Target, a flavin-nucleotide-binding protein from Chloroflexota: MHESEPRAIPTAFVRIENEFFIHGSRVAGNIKALASGIMACISVTRLDGLVLARSGFNHSMNYRSVIIYGSGTKVDSNEEKLPILNAFIDHLIPGRSDDGLKPISKQNLIDTTLIKYPLNEVSAKIRTGHPNDENDDYNLPVWAGIIPILRQFGDPITDPKMRFPTAVPDYVKTYQK

Starting minibinder: SEKEILKVRGTENDPTKHTKDLKKVIELSKRNPDAKKFIKIVNELLDEDSPFATVGPGTPPEF

The two are predicted to dock like this:
Amino acid sequence: MHESEPRAIPTAFVRIENEFFIHGSRVAGNIKALASGIMACISVTRLDGLVLARSGFNHSMNYRSVIIYGSGTKVDSNEEKLPILNAFIDHLIPGRSDDGLKPISKQNLIDTTLIKYPLNEVSAKIRTGHPNDENDDYNLPVWAGIIPILRQFGDPITDPKMRFPTAVPDYVKTYQK
Amino acid sequence: SEKEILKVRGTENDPTKHTKDLKKVIELSKRNPDAKKFIKIVNELLDEDSPFATVGPGTPPEF
Repeated sequence: MHESEPRAIPTAFVRIENEFFIHGSRVAGNIKALASGIMACISVTRLDGLVLARSGFNHSMNYRSVIIYGSGTKVDSNEEKLPILNAFIDHLIPGRSDDGLKPISKQNLIDTTLIKYPLNEVSAKIRTGHPNDENDDYNLPVWAGIIPILRQFGDPITDPKMRFPTAVPDYVKTYQK
Repeated sequence: SEKEILKVRGTENDPTKHTKDLKKVIELSKRNPDAKKFIKIVNELLDEDSPFATVGPGTPPEF
């Protein structure tokens, strides 16, 4: 981070009530910078469709986005970090942290920086619906409309390194989102 | 006022809604349809099982 221009990077998150958490390696430069309290911009976006207009200029996307602004504070206590890090697991897929995993170790906690952001200053932007064209452009016979983007989760693929014939858990088989 | 709690900026097709105090918008959402829609989007994107955000330096826009 300090060796180059500011960066925006993808990172996992979890929301707990009115707080937003990210984590990363204790030695990662971008994580160190965020943990030092720089003002951050956190973006979560989902694309919902392509919007094809009559005018080239009016082509667009349908989407939903949330942006959180604020300065992060490091969570210092391993006692506080542990339940939050377990929440990252369940944010990925509900029920997972209760399924007999190897517990997060003290060394895992030491090696991980956890950063808290209050959910105070938040923007949302959304676009839904059909293309919007100038009135005269509707006289063009070109097709216009929406191509919806649908998200579909595939069938689970069992790790070929499994050593036991453990069945795919029900919460995995039925996962949709 | 309610407009000060949840502000709108941007073009007609792509409005940005913004608050400096999400708690006030949560309370407002009990009686205000626009605040309810805003909170719904926030909850969908932050509480759904989506794995990633993009995080970097940045300051909030002027409203």

All structures and binding effects described here were computed, and none is an experimental finding.

## Trial 1: positions 14, 17, 52

In the model, swapping binder aspartate 14 to glutamate, lysine 17 to phenylalanine and phenylalanine 52 to tryptophan appeared to boost binding, and all three were kept. The longer Glu14 reached a salt bridge with target Arg127, while Phe17 added nonpolar contact with target Ala124. Backbone pairing extended to target Ile126 and Thr128. Trp52 gained no partners, and no single swap could be credited.

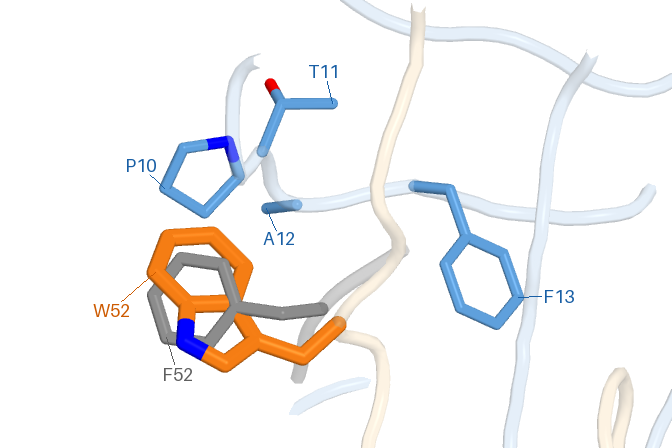
Phenylalanine 52 to tryptophan beside target Pro10 to Phe13, with the old side chain gray, the new orange and target residues blue. Throughout, dashed lines are the polar contacts of just the one model drawn; the description keeps to bonds found in a majority of the models.

## Trial 2: positions 13, 38, 50

Taken together, asparagine 13 to lysine, phenylalanine 38 to methionine and serine 50 to aspartate were predicted to favor binding and were carried forward. Ser50 had only grazed the target, whereas Asp50 paired with target Arg151, a plausible gain in this basic patch. Lys13 added hydrogen bonds to the target's His130 backbone and Asn132, despite nearing its positive Arg127. Met38 preserved the old packing.

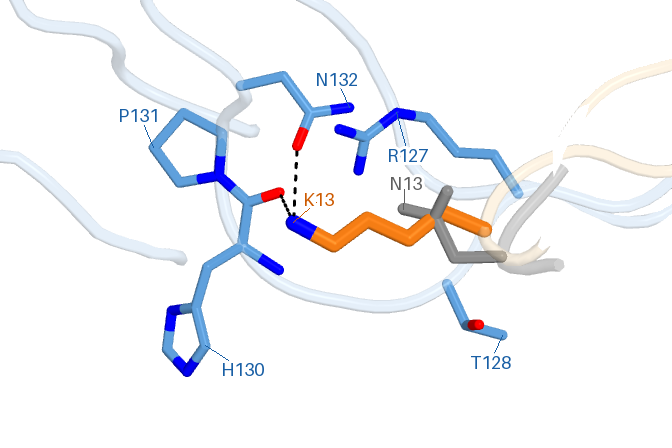
Asparagine 13 to lysine, near target Arg127, His130 and Asn132.

## Trial 3: positions 42, 46, 53

Predicted affinity with valine 42 to tyrosine, leucine 46 to tyrosine and alanine 53 to leucine was severely compromised, and the swaps were dropped. Leu46 had nestled among target Phe13, Arg15, Phe20, Val44 and Leu119; of these, Tyr46 retained only Phe13. Tyr42 and Leu53 gained contacts, but three enlarged side chains probably overcrowded this largely hydrophobic patch.

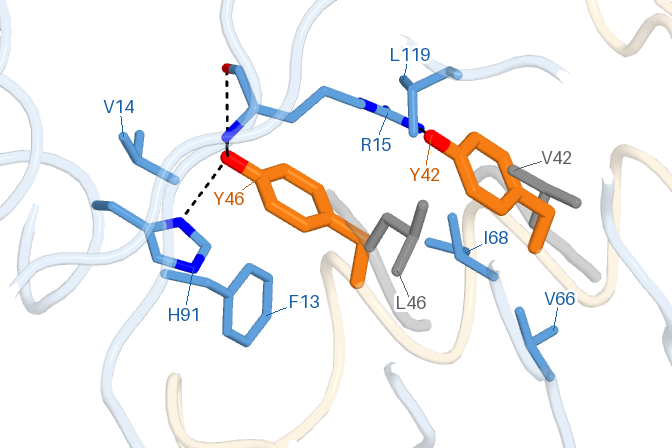
Leucine 46 to tyrosine and valine 42 to tyrosine, near target Phe13, Arg15 and Val66.

## Trial 4: positions 22, 53, 57

With leucine 22 to tyrosine, alanine 53 to isoleucine and proline 57 to valine included, the binder was expected to underperform the best design so far. Ile53 reached target Phe20 and Val44, possibly crowding binder Leu46. Tyr22 kept its old partners. Val57 gained a backbone bond to target Arg7, while binder Gly58 lost one to target Met39.

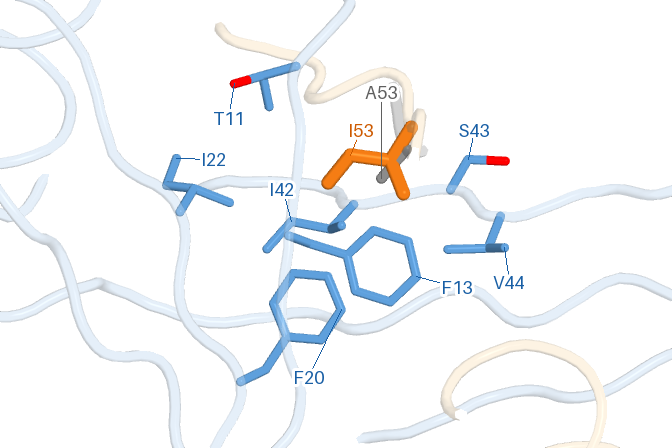
Alanine 53 to isoleucine, near target Phe13, Phe20 and Val44.

## Trial 5: positions 13, 15, 49

According to the predictions, lysine 13 to glutamine, proline 15 to lysine and aspartate 49 to glycine strengthened binding, so they were retained. Gln13 preserved the loop's hydrogen bonds without a positive charge beside target Arg127, and Lys15 kept the backbone bond to target Ile126. Yet Gly49 gave up salt bridges to target Arg46 and Arg151, so the contacts did not readily explain the gain.

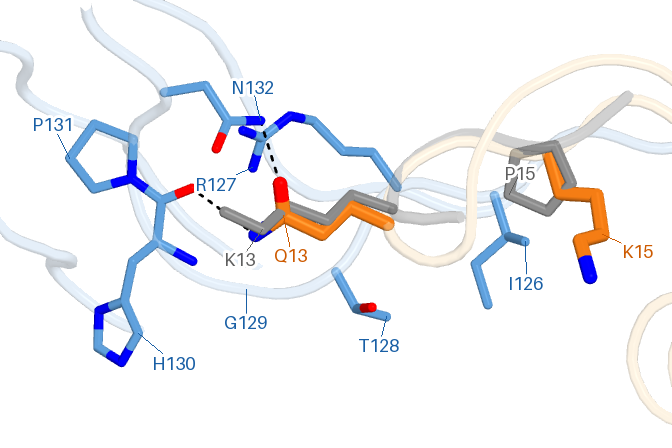
Lysine 13 to glutamine and proline 15 to lysine, along target Ile126 to Asn132.

## Trial 6: positions 14, 20, 46

As a set, glutamate 14 to aspartate, lysine 20 to histidine and leucine 46 to asparagine were predicted to disfavor binding and were discarded. Asn46 touched only target Arg15, suggesting that a polar amide could not replace leucine's hydrophobic packing. Asp14 traded a hydrogen bond to target Tyr63 for a salt bridge to target Lys125. His20 stayed against target Glu121.

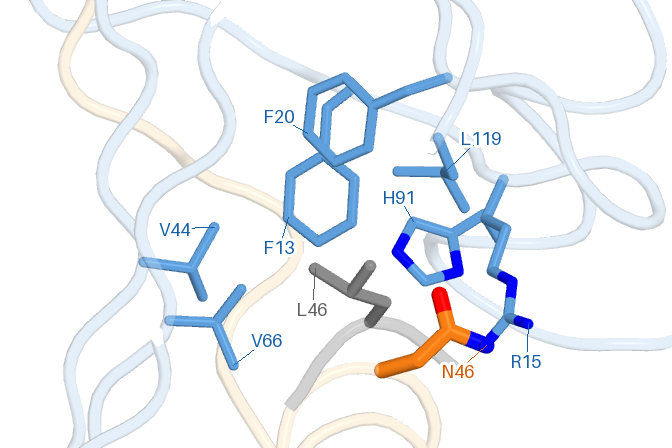
Leucine 46 to asparagine, near target Phe13, Arg15 and Phe20.

## Trial 7: positions 50, 51, 52

Computed affinity for aspartate 50 to glutamate, proline 51 to leucine and tryptophan 52 to phenylalanine was essentially unaltered, and none was adopted. Glu50 added a salt bridge to target Arg46, but Leu51 lost the backbone bond to target Phe13, and Phe52 lost touch with target Ala12. Gains and losses may have cancelled.

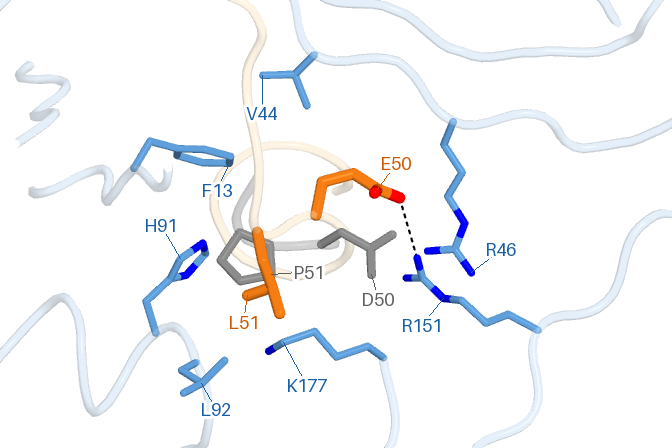
Proline 51 to leucine and aspartate 50 to glutamate, near target Arg46, His91 and Arg151.

## Trial 8: positions 13, 51, 52

Carrying glutamine 13 to lysine, proline 51 to leucine and tryptophan 52 to lysine, the binder was predicted to closely track the best design so far, which stayed in place. Lys13 kept the loop's hydrogen bonds, and Leu51 shifted onto target Phe13, Val44 and Arg46. Lys52 still lay against target Pro10 and Thr11, suggesting that an aromatic ring was dispensable there.

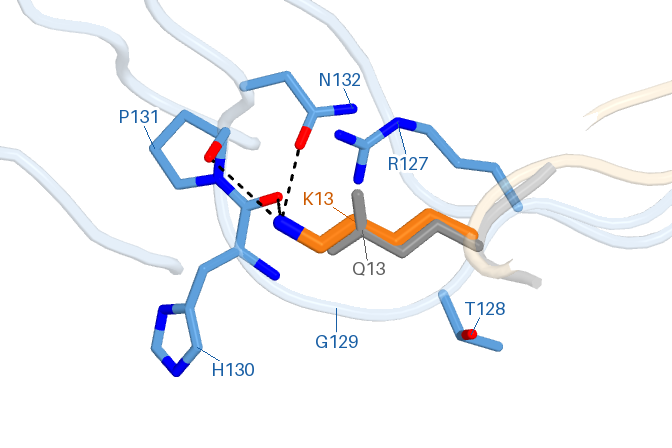
Glutamine 13 to lysine, near target His130, Pro131 and Asn132.

## Trial 9: positions 15, 21, 60

In the model, lysine 15 to isoleucine, aspartate 21 to alanine and proline 60 to glutamine appeared neutral and were left out. Binder positions 15 and 21 held target Ile126 and Asn120 through backbone atoms, which probably explained their tolerance. Gln60 added a hydrogen bond to target Glu121 without evident benefit.

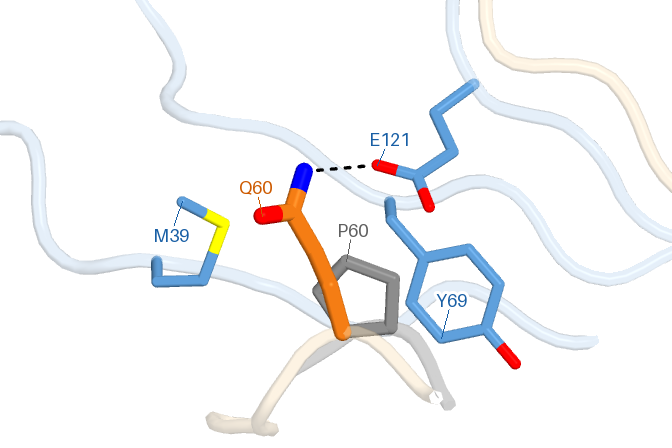
Proline 60 to glutamine, near target Met39, Tyr69 and Glu121.

## Trial 10: positions 48, 52, 57

Taken together, glutamate 48 to aspartate, tryptophan 52 to phenylalanine and proline 57 to isoleucine were computed to be binding-neutral and were not kept. Ile57 gained hydrophobic partners, including target Ile9, Leu34 and Ile38, but binder Gly58 and Pro60 lost their contacts, perhaps offsetting that. Asp48 remained peripheral, and Phe52 again lost target Ala12.

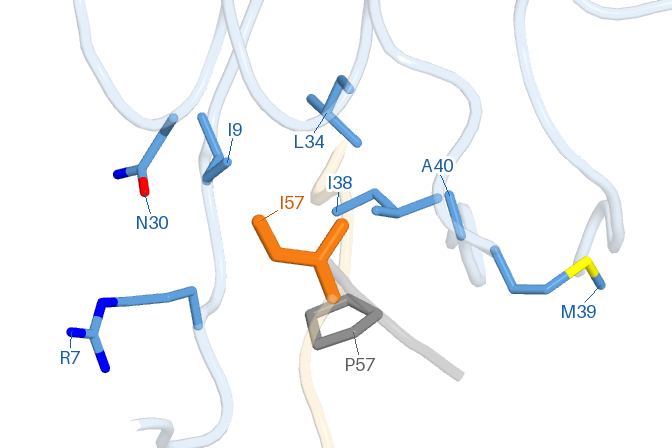
Proline 57 to isoleucine, near target Ile9, Leu34 and Ile38.

## Trial 11: positions 14, 47, 50

Modelled affinity for glutamate 14 to arginine, aspartate 47 to alanine and aspartate 50 to asparagine was compromised, and the set was rejected. Arg14 put positive charge beside target Arg127, while Ala47 and Asn50 forfeited salt bridges to target Arg15 and Arg151. Each swap removed an acid facing a basic residue, so poorer charge matching was the likely cause.

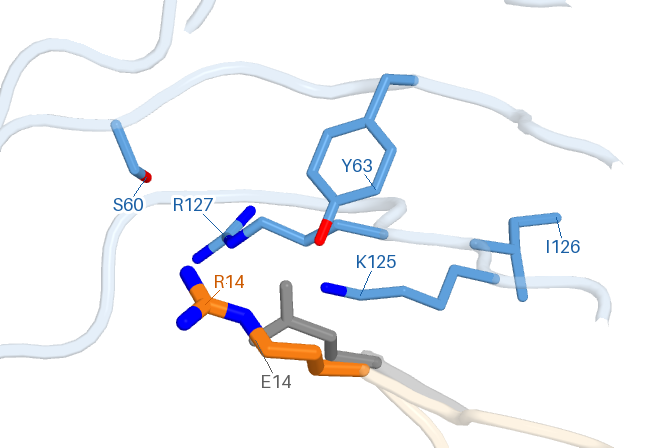
Glutamate 14 to arginine, near target Tyr63, Lys125 and Arg127.

## Trial 12: positions 48, 51, 61

With glutamate 48 to aspartate, proline 51 to isoleucine and proline 61 to tyrosine, the binder was expected to roughly match the best design so far and did not replace it. Binder Asp48 and Asp50 both paired with target Arg46. Possibly balancing this, Ile51 lost the backbone bond to target Phe13, while Tyr61 moved from target Tyr69 to target Ile67.

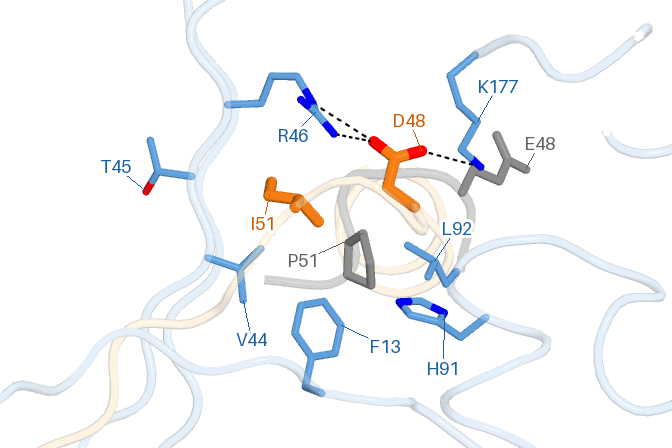
Proline 51 to isoleucine and glutamate 48 to aspartate, near target Phe13, Arg46 and His91.

## Trial 13: positions 13, 18, 31

By prediction, glutamine 13 to lysine, histidine 18 to tyrosine and arginine 31 to tyrosine were neutral, and they were set aside. Lys13 again preserved the loop's hydrogen bonds, suggesting that its charge mattered little. Tyr18 held target Glu121 but released target Tyr69 and Ser123. Neither residue at binder position 31 made lasting contact with the target.

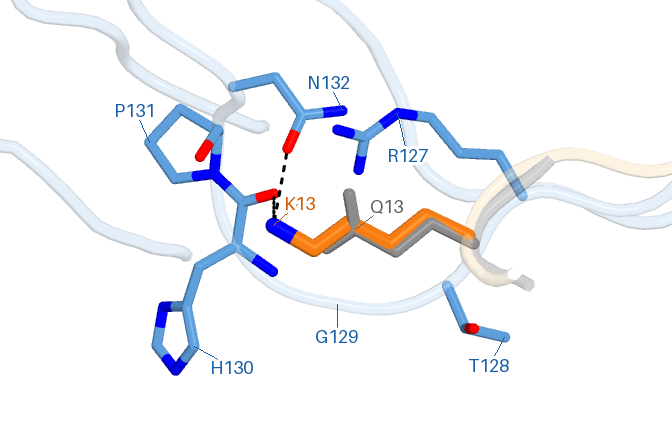
Glutamine 13 to lysine, beside target Arg127, Thr128 and Asn132.

## Trial 14: positions 14, 20, 53

As a group, glutamate 14 to leucine, lysine 20 to threonine and alanine 53 to aspartate were predicted to disfavor binding and were dropped. Leu14 lost the hydrogen bond to target Tyr63. Asp53 formed a salt bridge with target Arg46, but placing a charge against nonpolar target Val44 may have been costly. Thr20 kept its contact with target Glu121.

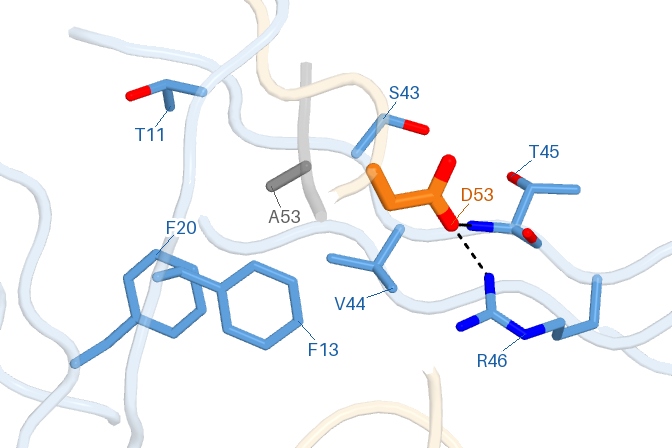
Alanine 53 to aspartate, near target Phe13, Val44 and Arg46.

## Trial 15: positions 14, 46, 60

Predicted affinity for glutamate 14 to lysine, leucine 46 to isoleucine and proline 60 to arginine was reduced, so none was kept. Ile46 preserved most of the hydrophobic packing, and Arg60 paired with target Glu121. Suspicion therefore fell on Lys14, which lost the bond to target Tyr63 and sat near the like-charged target Lys125.

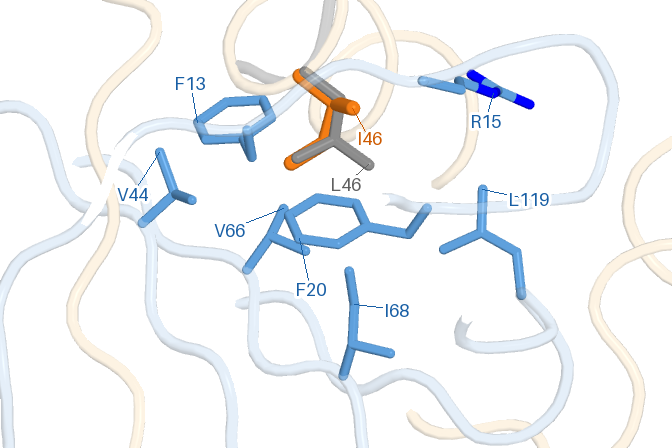
Leucine 46 to isoleucine, near target Phe13, Phe20 and Val66.

## Trial 16: positions 14, 23, 46

With glutamate 14 to aspartate, lysine 23 to glutamine and leucine 46 to valine, the binder was predicted to stay level with the best design so far, which was retained. Val46 still touched target Phe13 and Phe20, Asp14 paired with target Lys125, and Gln23 hydrogen-bonded to target Asn18. Since trial 6 also contained Asp14, its decline more probably came from Asn46.

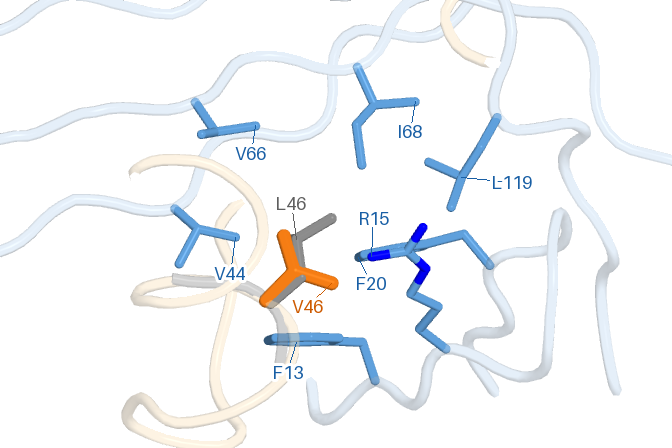
Leucine 46 to valine, near target Phe13, Arg15 and Phe20.

## The resulting design

The overall best design came from trial 5, carried forward from trials 1 and 2, and was predicted to bind far better than the starting minibinder, with a confidently modelled interface.

Final sequence: SEKEILKVRGTEQEKTFHTKDLKKVIELSKRNPDAKKMIKIVNELLDEGDPWATVGPGTPPEF

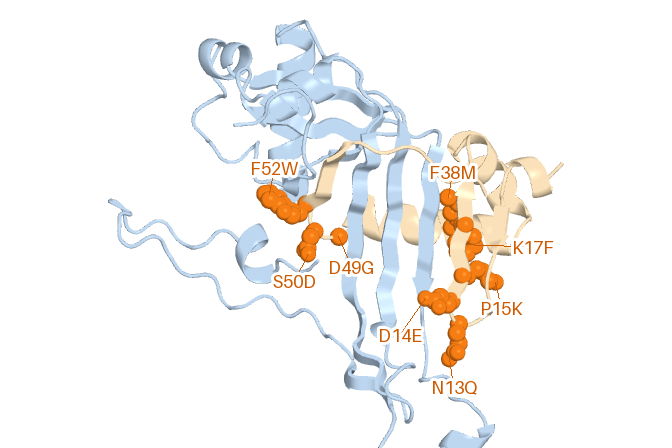
The final complex, with the target pale blue, the binder pale orange and side chains differing from the start as orange spheres.

The predictions favored a binder that paired its backbone with the target's strands, using positions 13 to 22 along target Asn120 to Thr128, and positions 51 to 58 along target Ile9 to Phe13 and Met39 to Ser43. Nonpolar binder residues Leu22, Met38, Ile41, Leu45, Leu46 and Val55 supplied much of the packing.

Because swaps came in groups, individual preferences remained inferences. The best predictions had an aliphatic side chain at binder position 46, a small alanine at 53, and acids at 14, 47 and 50 facing the target's lysine and arginines. Binder positions 13, 15, 21, 51 and 52 tolerated variety. The predictions argued against tyrosine or asparagine at 46, bulk or charge at 53, and a basic or nonpolar residue at 14.